User: The target is divalent-cation tolerance protein CutA from Alphaproteobacteria: MIKDKFCFVYVTVENFEQAELIAELAIKDKLVACANIFPESHSMFEWKGEVKLEKETVLLLKTLVNKYDLLEKLIIKNHVYETPCILKIDVSKGHKDFLKWVETSVSLSD

The starting antibody Fv, numbered sequentially along each chain, is: VH: EVQLVQSGAEVKKPGESLKISCKGSGYKFTKHYQSWVRQMPGKGLEWMGFILVKISNTNYAPSFQGQVTISADKSISTAYLQWSSLKASDTAMYYCARRGAHAPERQLNSWGQGTLVTVSS VL: DIQMTQSPSSLSASVGDRVTITCRASQSVGTNLAWYQQKPGKAPKLLIYAASTLQSGVPSRFSGSGSGTDFTLTISSLQPEDFATYYCQQFDNGQVTFGQGTKVEIK

Structure prediction before any mutation:
Amino acid sequence: MIKDKFCFVYVTVENFEQAELIAELAIKDKLVACANIFPESHSMFEWKGEVKLEKETVLLLKTLVNKYDLLEKLIIKNHVYETPCILKIDVSKGHKDFLKWVETSVSLSD
Amino acid sequence: EVQLVQSGAEVKKPGESLKISCKGSGYKFTKHYQSWVRQMPGKGLEWMGFILVKISNTNYAPSFQGQVTISADKSISTAYLQWSSLKASDTAMYYCARRGAHAPERQLNSWGQGTLVTVSS
Amino acid sequence: DIQMTQSPSSLSASVGDRVTITCRASQSVGTNLAWYQQKPGKAPKLLIYAASTLQSGVPSRFSGSGSGTDFTLTISSLQPEDFATYYCQQFDNGQVTFGQGTKVEIK
């Protein structure tokens, strides 16, 4: 295999409890190394001709690119929205020791 | 079309248990919030909590936490509201209602007909 | 724990009057506010959601406005069928709170 690549996965959810559920399951399944949960985010978007303001929770997951497809399926299964916001953000560079920790954290080897 | 059909009126004595039901049809039951709302005689609306079966999520208003149990049976698309020991102060109309699944649809857009619960000696 | 305060608690009005009901949240709820109409012995009926979006089938004399903490329901020309109790409802972080209600009576 050529070099493994790292990514964030950006997810918006309705509330902190839903972000916590997804993060816990993803960590237990070794699909992500860790998660950051930002309990209050203001989402703005147009709805039927008017700008709406929502309060949502942001979940940021740290993992390997090769975990993304399975992680996406887990998120969809545990997400309320039919069309959830799930975006992969590639990491081009990071602190070497932290990236190694991410890699080992999602390894299934004993 | 979306329909929520509730179980019939109940007359109970204090200390008895009770489980009332709300059957949903015309939508993906497990993917929508099933909420319960209390209205005491002559009073306003009080949200009690919800269940979302898809993610096994149950949430209660603080004043109802530990006072009632909200559950569901997905095989028959039915939500339940349950008391282990009724009090006279539980006398009220109880509505079930469905919430939308996506922002910005946070409203209770479909309501059941109500279940009158009377608790008296 | 967001508290919702409606004003007034009750009002008397005549057919054709412009009626304004306000709802204030103790903390910002963005545009996550809905308005319901309830007639005696009936389930509540949704009028407006997302602060200003009119529910399908609701007459255009009903309108909603506001964002953040202060919200208004307006009935531009009150009709006989509009004598009812009105409730605002907020959603925030998985919690729902209703205002205490505003009774609109004939006078």

All structures and binding changes here are computed predictions, unconfirmed by measurement.

What happens with heavy-chain Arg99 to Ala, Ala103 to Ile and Pro104 to Val, plus light-chain Tyr49 to Ile?

Reply: This design is predicted to diminish binding greatly, and no reliable complex emerges. Originally, heavy-chain Arg99 forms a salt bridge with target Glu14, Ala103 and Pro104 rest against target Phe45, and light-chain Tyr49 hydrogen-bonds to target Trp47 and Lys48. Disrupting any of these could be responsible. The starting design remains the current lead.

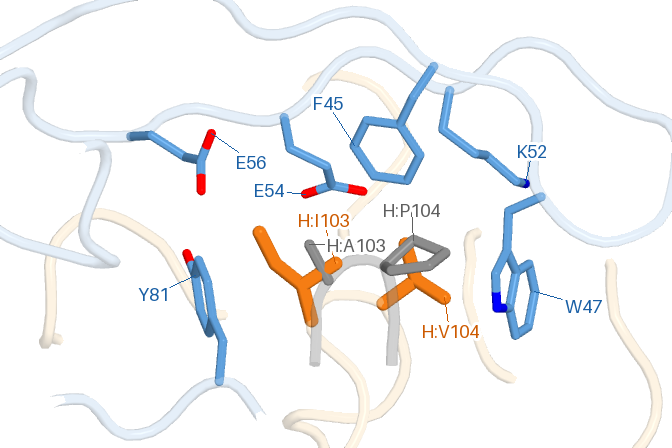
Heavy-chain Ala103 to Ile and Pro104 to Val (old gray, new orange) near target Phe45 and Trp47 (blue). Each close-up shows one of several predicted models, with close polar atoms joined by dashes; the text follows the consensus of the predictions, so the two can differ.

User: What about heavy-chain His102 to Gln and Glu105 to His?

Reply: The pair is predicted to boost binding and becomes the current lead. Gln102 keeps histidine's contact with target Tyr81 and adds hydrogen bonds to the backbone of target Glu82 and Thr83. His105 lies against target Trp47, as glutamate did. The new bonds may outweigh contacts lost elsewhere, though neither mutation is tested alone.

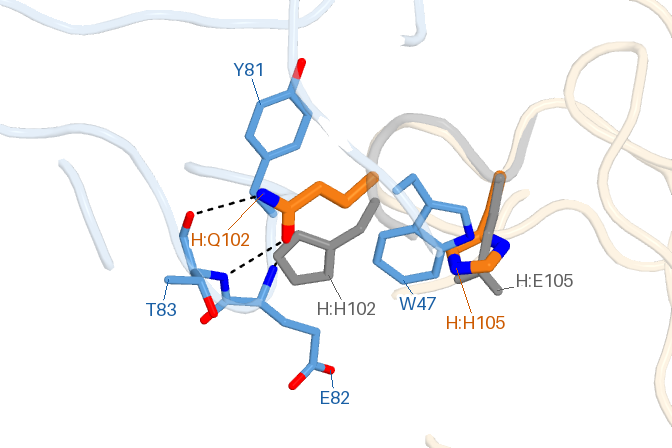
Heavy-chain His102 to Gln and Glu105 to His with target Trp47, Tyr81, Glu82 and Thr83.

User: And heavy-chain Ile55 to Trp with Arg106 to His?

Reply: Predicted binding diminishes sharply, so the current lead stays. Ile55 nestles among target Gln18, Leu21, Asn78 and Val80, while Arg106 pairs with target Glu14 and Glu54. Tryptophan may be too bulky, but there is no dependable structure to check.

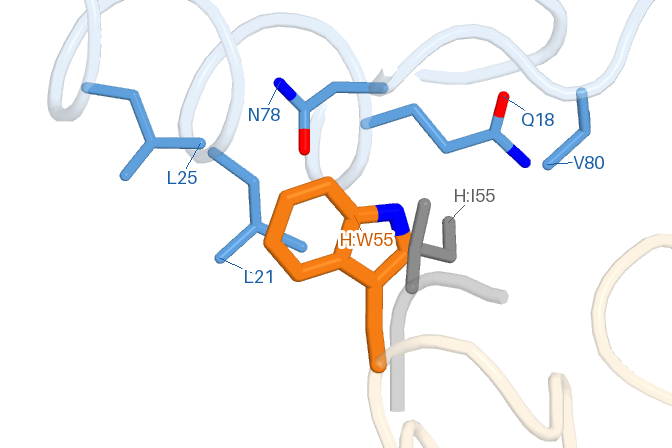
Heavy-chain Ile55 to Trp beside target Gln18, Leu21, Asn78 and Val80.

User: How do light-chain Thr31 to Pro, Ser52 to Ile and Gly94 to Ser fare?

Reply: They are predicted to diminish binding greatly and are dropped. In the current lead, Thr31 bonds backbone to backbone with target Leu53, Ser52 hydrogen-bonds to target Glu50 and Lys52, and Gly94 grazes target Glu14. The new arrangement is uncertain, but proline lacks a backbone NH and isoleucine a hydroxyl, which could break those bonds.

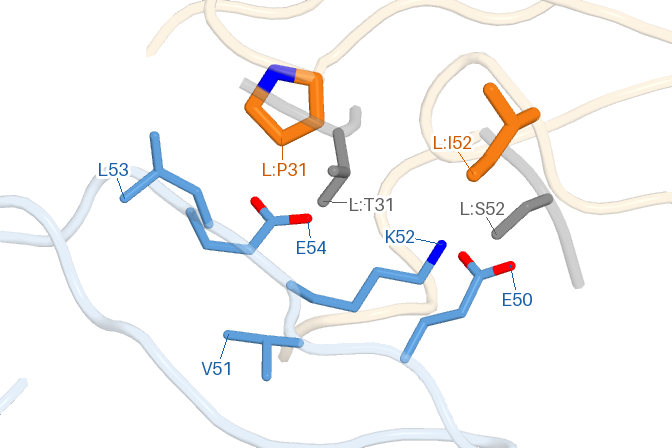
Light-chain Thr31 to Pro and Ser52 to Ile along target Glu50 through Glu54.

User: What about heavy-chain Arg106 to Leu with light-chain Ser52 to Ala and Phe91 to Val?

Reply: Predicted binding is essentially unchanged, and the current lead stands. Heavy-chain position 106 gives up its salt bridges, light-chain 52 its hydrogen bonds, and light-chain 91 most of its contact with target Glu14. The contacts do not explain why this costs so little.

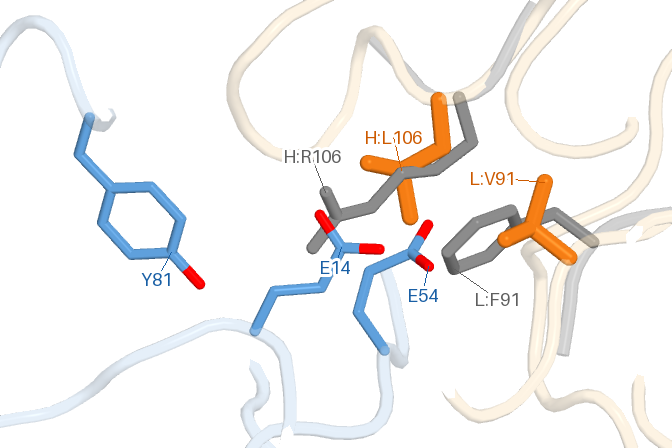
Heavy-chain Arg106 to Leu and light-chain Phe91 to Val near target Glu14 and Glu54.

User: And heavy-chain Gln102 to His with Asn109 to Asp?

Reply: This is predicted to diminish binding and is not kept. The restored histidine makes no lasting contact, whereas glutamine bonds to the target backbone. Position 109 has no stable contact either way, so the lost bonds seem the likelier cause.

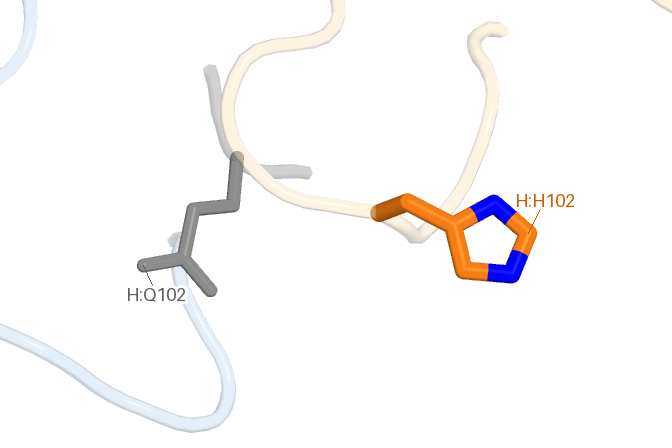
Heavy-chain Gln102 to His, with the old binder overlaid on the new pose and no target residue close enough to draw.

User: What follows from heavy-chain Ile55 to Met, Gln102 to Ile and Ala103 to Lys, plus light-chain Gly94 to Asn?

Reply: Together they are predicted to diminish binding, so none is kept. Heavy-chain Lys103 gains a salt bridge to target Glu56, and light-chain Asn94 a hydrogen bond to target Asn15. However, heavy-chain Met55 loses target Asn78, and nonpolar Ile102 cannot make glutamine's hydrogen bonds. The losses may outweigh the gains.

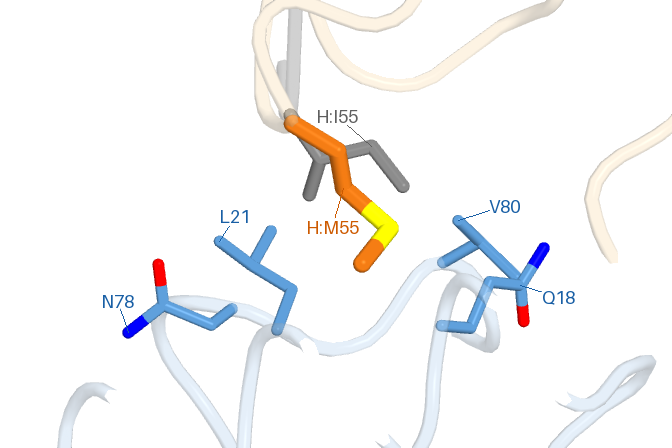
Heavy-chain Ile55 to Met among target Gln18, Leu21, Asn78 and Val80.

User: How about light-chain Thr31 to Val and Tyr49 to Arg?

Reply: Binding is predicted to diminish steeply, leaving the current lead in place. Valine removes a hydroxyl beside target Leu53, and arginine replaces the tyrosine bonded to target Trp47. Either could matter, but the antibody cannot be placed reliably.

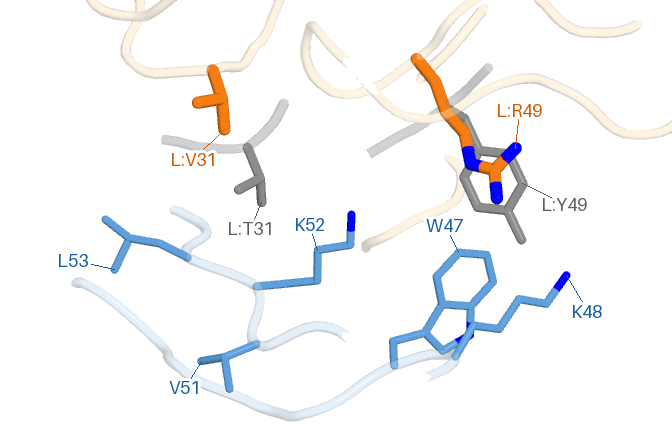
Light-chain Thr31 to Val and Tyr49 to Arg near target Trp47, Lys48 and Leu53.

User: And heavy-chain Gln102 to Asp with light-chain Tyr49 to Ala?

Reply: The combination is predicted to diminish binding and is set aside. Heavy-chain Asp102 still bonds to target Glu82 but loses target Tyr81 and Thr83, perhaps because it is shorter. Light-chain Ala49 no longer reaches target Trp47.

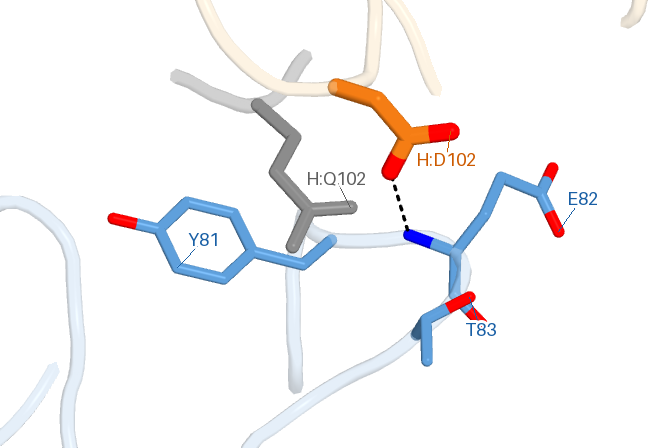
Heavy-chain Gln102 to Asp beside target Tyr81, Glu82 and Thr83.

User: What do heavy-chain Lys54 to His and light-chain Phe91 to Ala do?

Reply: They leave predicted binding about level, so the current lead holds. Heavy-chain His54 keeps lysine's bond to the target backbone at His79, trades target Ile76 for Lys77, and meets target Val80. Light-chain Ala91 loses target Glu14, again suggesting that the phenylalanine is dispensable.

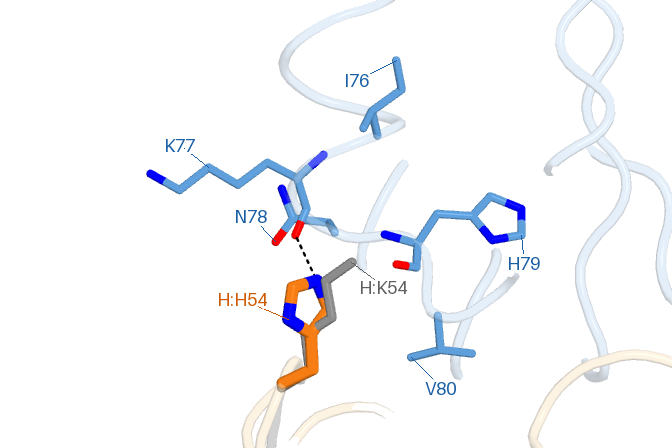
Heavy-chain Lys54 to His along target Ile76 through Val80.

User: What about heavy-chain Asn57 to Tyr, Ala103 to Arg and Gln107 to Gly, plus light-chain Gly30 to Leu?

Reply: This set is predicted to boost binding and becomes the current lead. Heavy-chain Arg103 keeps alanine's contact with target Phe45 and reaches target Glu56 for a salt bridge. Heavy-chain Tyr57 rests on target Glu17, asparagine's former partner, and bonds to target Asn15, while position 107 stays out of contact. Light-chain Leu30 covers target His42 and Leu53 through Lys55, where glycine only brushed Leu53. The added packing and charge pairing plausibly offset the loss of heavy-chain Gln102's contacts, but no single mutation can be credited.

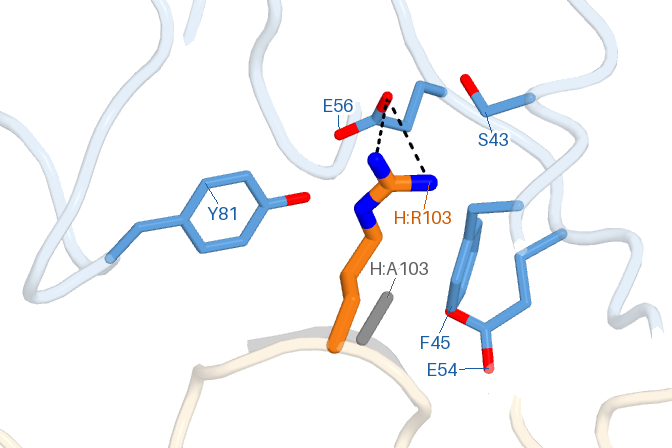
Heavy-chain Ala103 to Arg with target Phe45, Glu56 and Tyr81.

User: And heavy-chain Arg99 to Ile with Pro104 to Asp?

Reply: These are predicted to diminish binding severely and are discarded. Ile99 loses the salt bridge to target Glu14, and Asp104 abandons proline's contacts with target Phe45 and Trp47. A carboxylate probably suits that aromatic surface poorly.

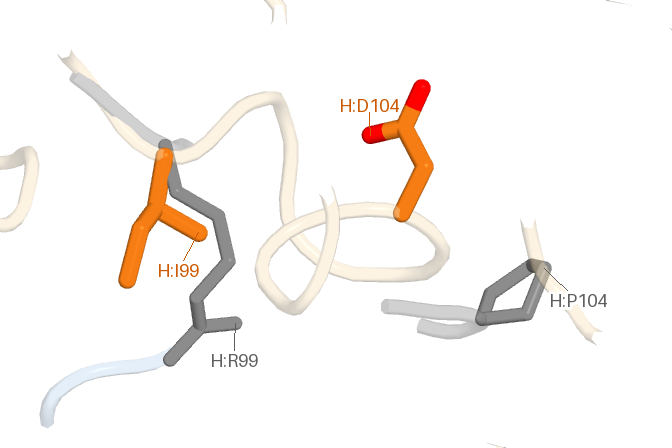
Heavy-chain Arg99 to Ile and Pro104 to Asp, with the old binder overlaid on the new pose and no target residue close enough to draw.

User: How do heavy-chain Leu52 to Phe and Ala101 to Thr fare with light-chain Asn32 to Ser?

Reply: A boost in binding is predicted, making this the current lead. Both heavy-chain positions stay against target Val80, and Thr101 adds a hydrogen bond to its backbone and contact with target Tyr81. Light-chain position 32 remains peripheral. Threonine's small polar side chain may help, although its effect is not isolated.

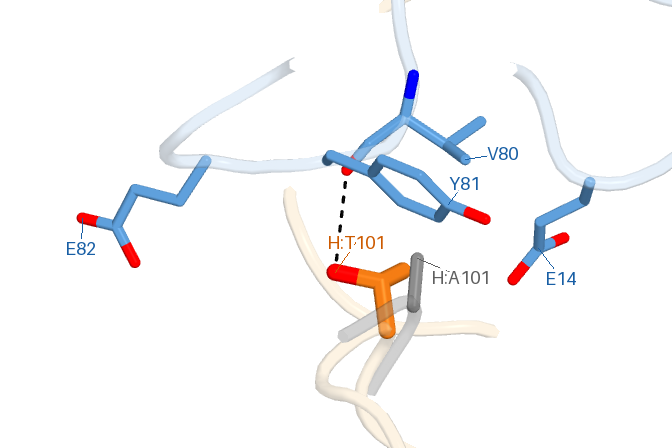
Heavy-chain Ala101 to Thr near target Val80 and Tyr81.

User: What about heavy-chain Thr101 to Val with light-chain Tyr49 to Arg?

Reply: The pair is predicted to diminish binding greatly and is not carried forward. Heavy-chain Val101 still touches target Val80 but loses the hydrogen bond. Light-chain Arg49 gives up target Trp47 and sits near target Lys48, where the like charges probably repel.

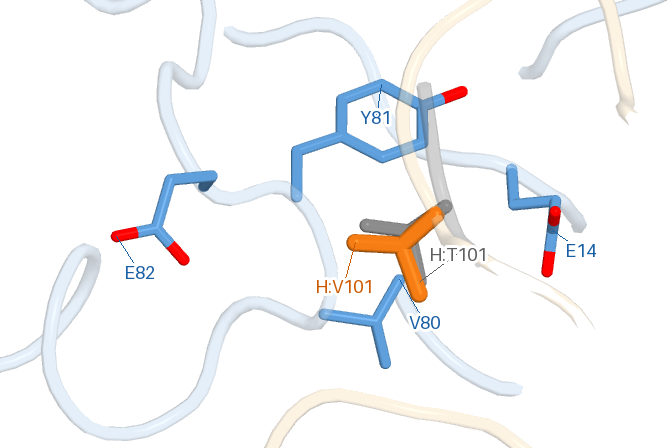
Heavy-chain Thr101 to Val near target Val80 and Tyr81.

User: And heavy-chain Thr101 to Trp and Pro104 to Asn, plus light-chain Thr31 to Ile and Asn93 to Arg?

Reply: Predicted binding diminishes drastically, and the current lead stays. The heavy-chain mutations replace partners of target Val80, Phe45 and Trp47. Light-chain Thr31 bonds to target Leu53, while Asn93 only skims target Asn15 and Phe16. Without a trustworthy new complex, the cause remains open.

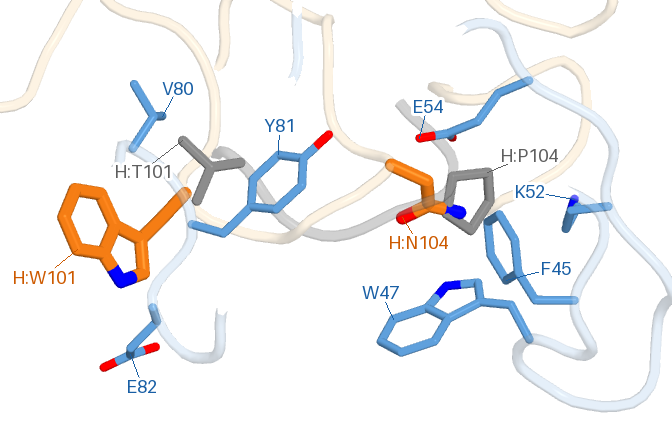
Heavy-chain Thr101 to Trp and Pro104 to Asn with target Phe45, Trp47 and Val80.

User: Which design is best overall?

Reply: The current lead, whose predicted binding is far stronger than the start's. It carries heavy-chain Phe52, Tyr57, Thr101, Gln102, Arg103, His105 and Gly107, plus light-chain Leu30 and Ser32: VH: EVQLVQSGAEVKKPGESLKISCKGSGYKFTKHYQSWVRQMPGKGLEWMGFIFVKISYTNYAPSFQGQVTISADKSISTAYLQWSSLKASDTAMYYCARRGTQRPHRGLNSWGQGTLVTVSS VL: DIQMTQSPSSLSASVGDRVTITCRASQSVLTSLAWYQQKPGKAPKLLIYAASTLQSGVPSRFSGSGSGTDFTLTISSLQPEDFATYYCQQFDNGQVTFGQGTKVEIK

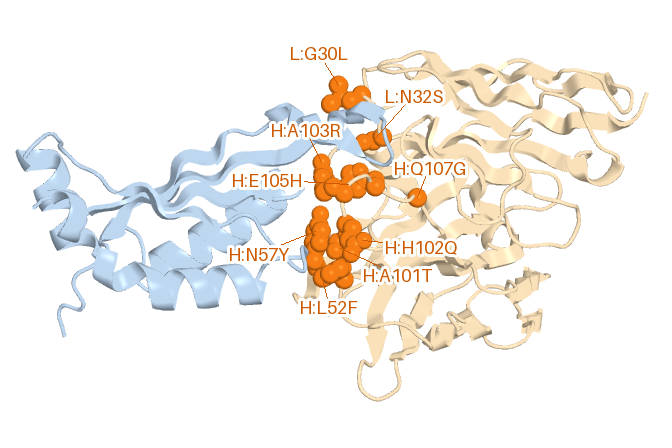
The final complex, with the target pale blue, the binder pale orange and mutated side chains as orange spheres.

User: What does this target want from a binder?

Reply: Because mutations come in groups, each preference is an inference. On the heavy chain, the predictions favor arginines at 99 and 103 facing target Glu14 and Glu56, and proline at 104 against target Phe45 and Trp47. They also favor hydrophobic residues at 52 and 55 and a small hydrogen-bonding one at 101 around target Val80, with tyrosine at 57 by target Glu17.

On the light chain, they favor leucine at 30 and threonine at 31 along target Leu53, and tyrosine at 49 beside target Trp47. Heavy-chain 54 and light-chain 91 appear more tolerant.

The predictions argue against replacing heavy-chain Arg99 or Pro104 or light-chain Thr31 or Tyr49, putting tryptophan at heavy-chain 55 or 101, and bringing positive charge near target Lys48.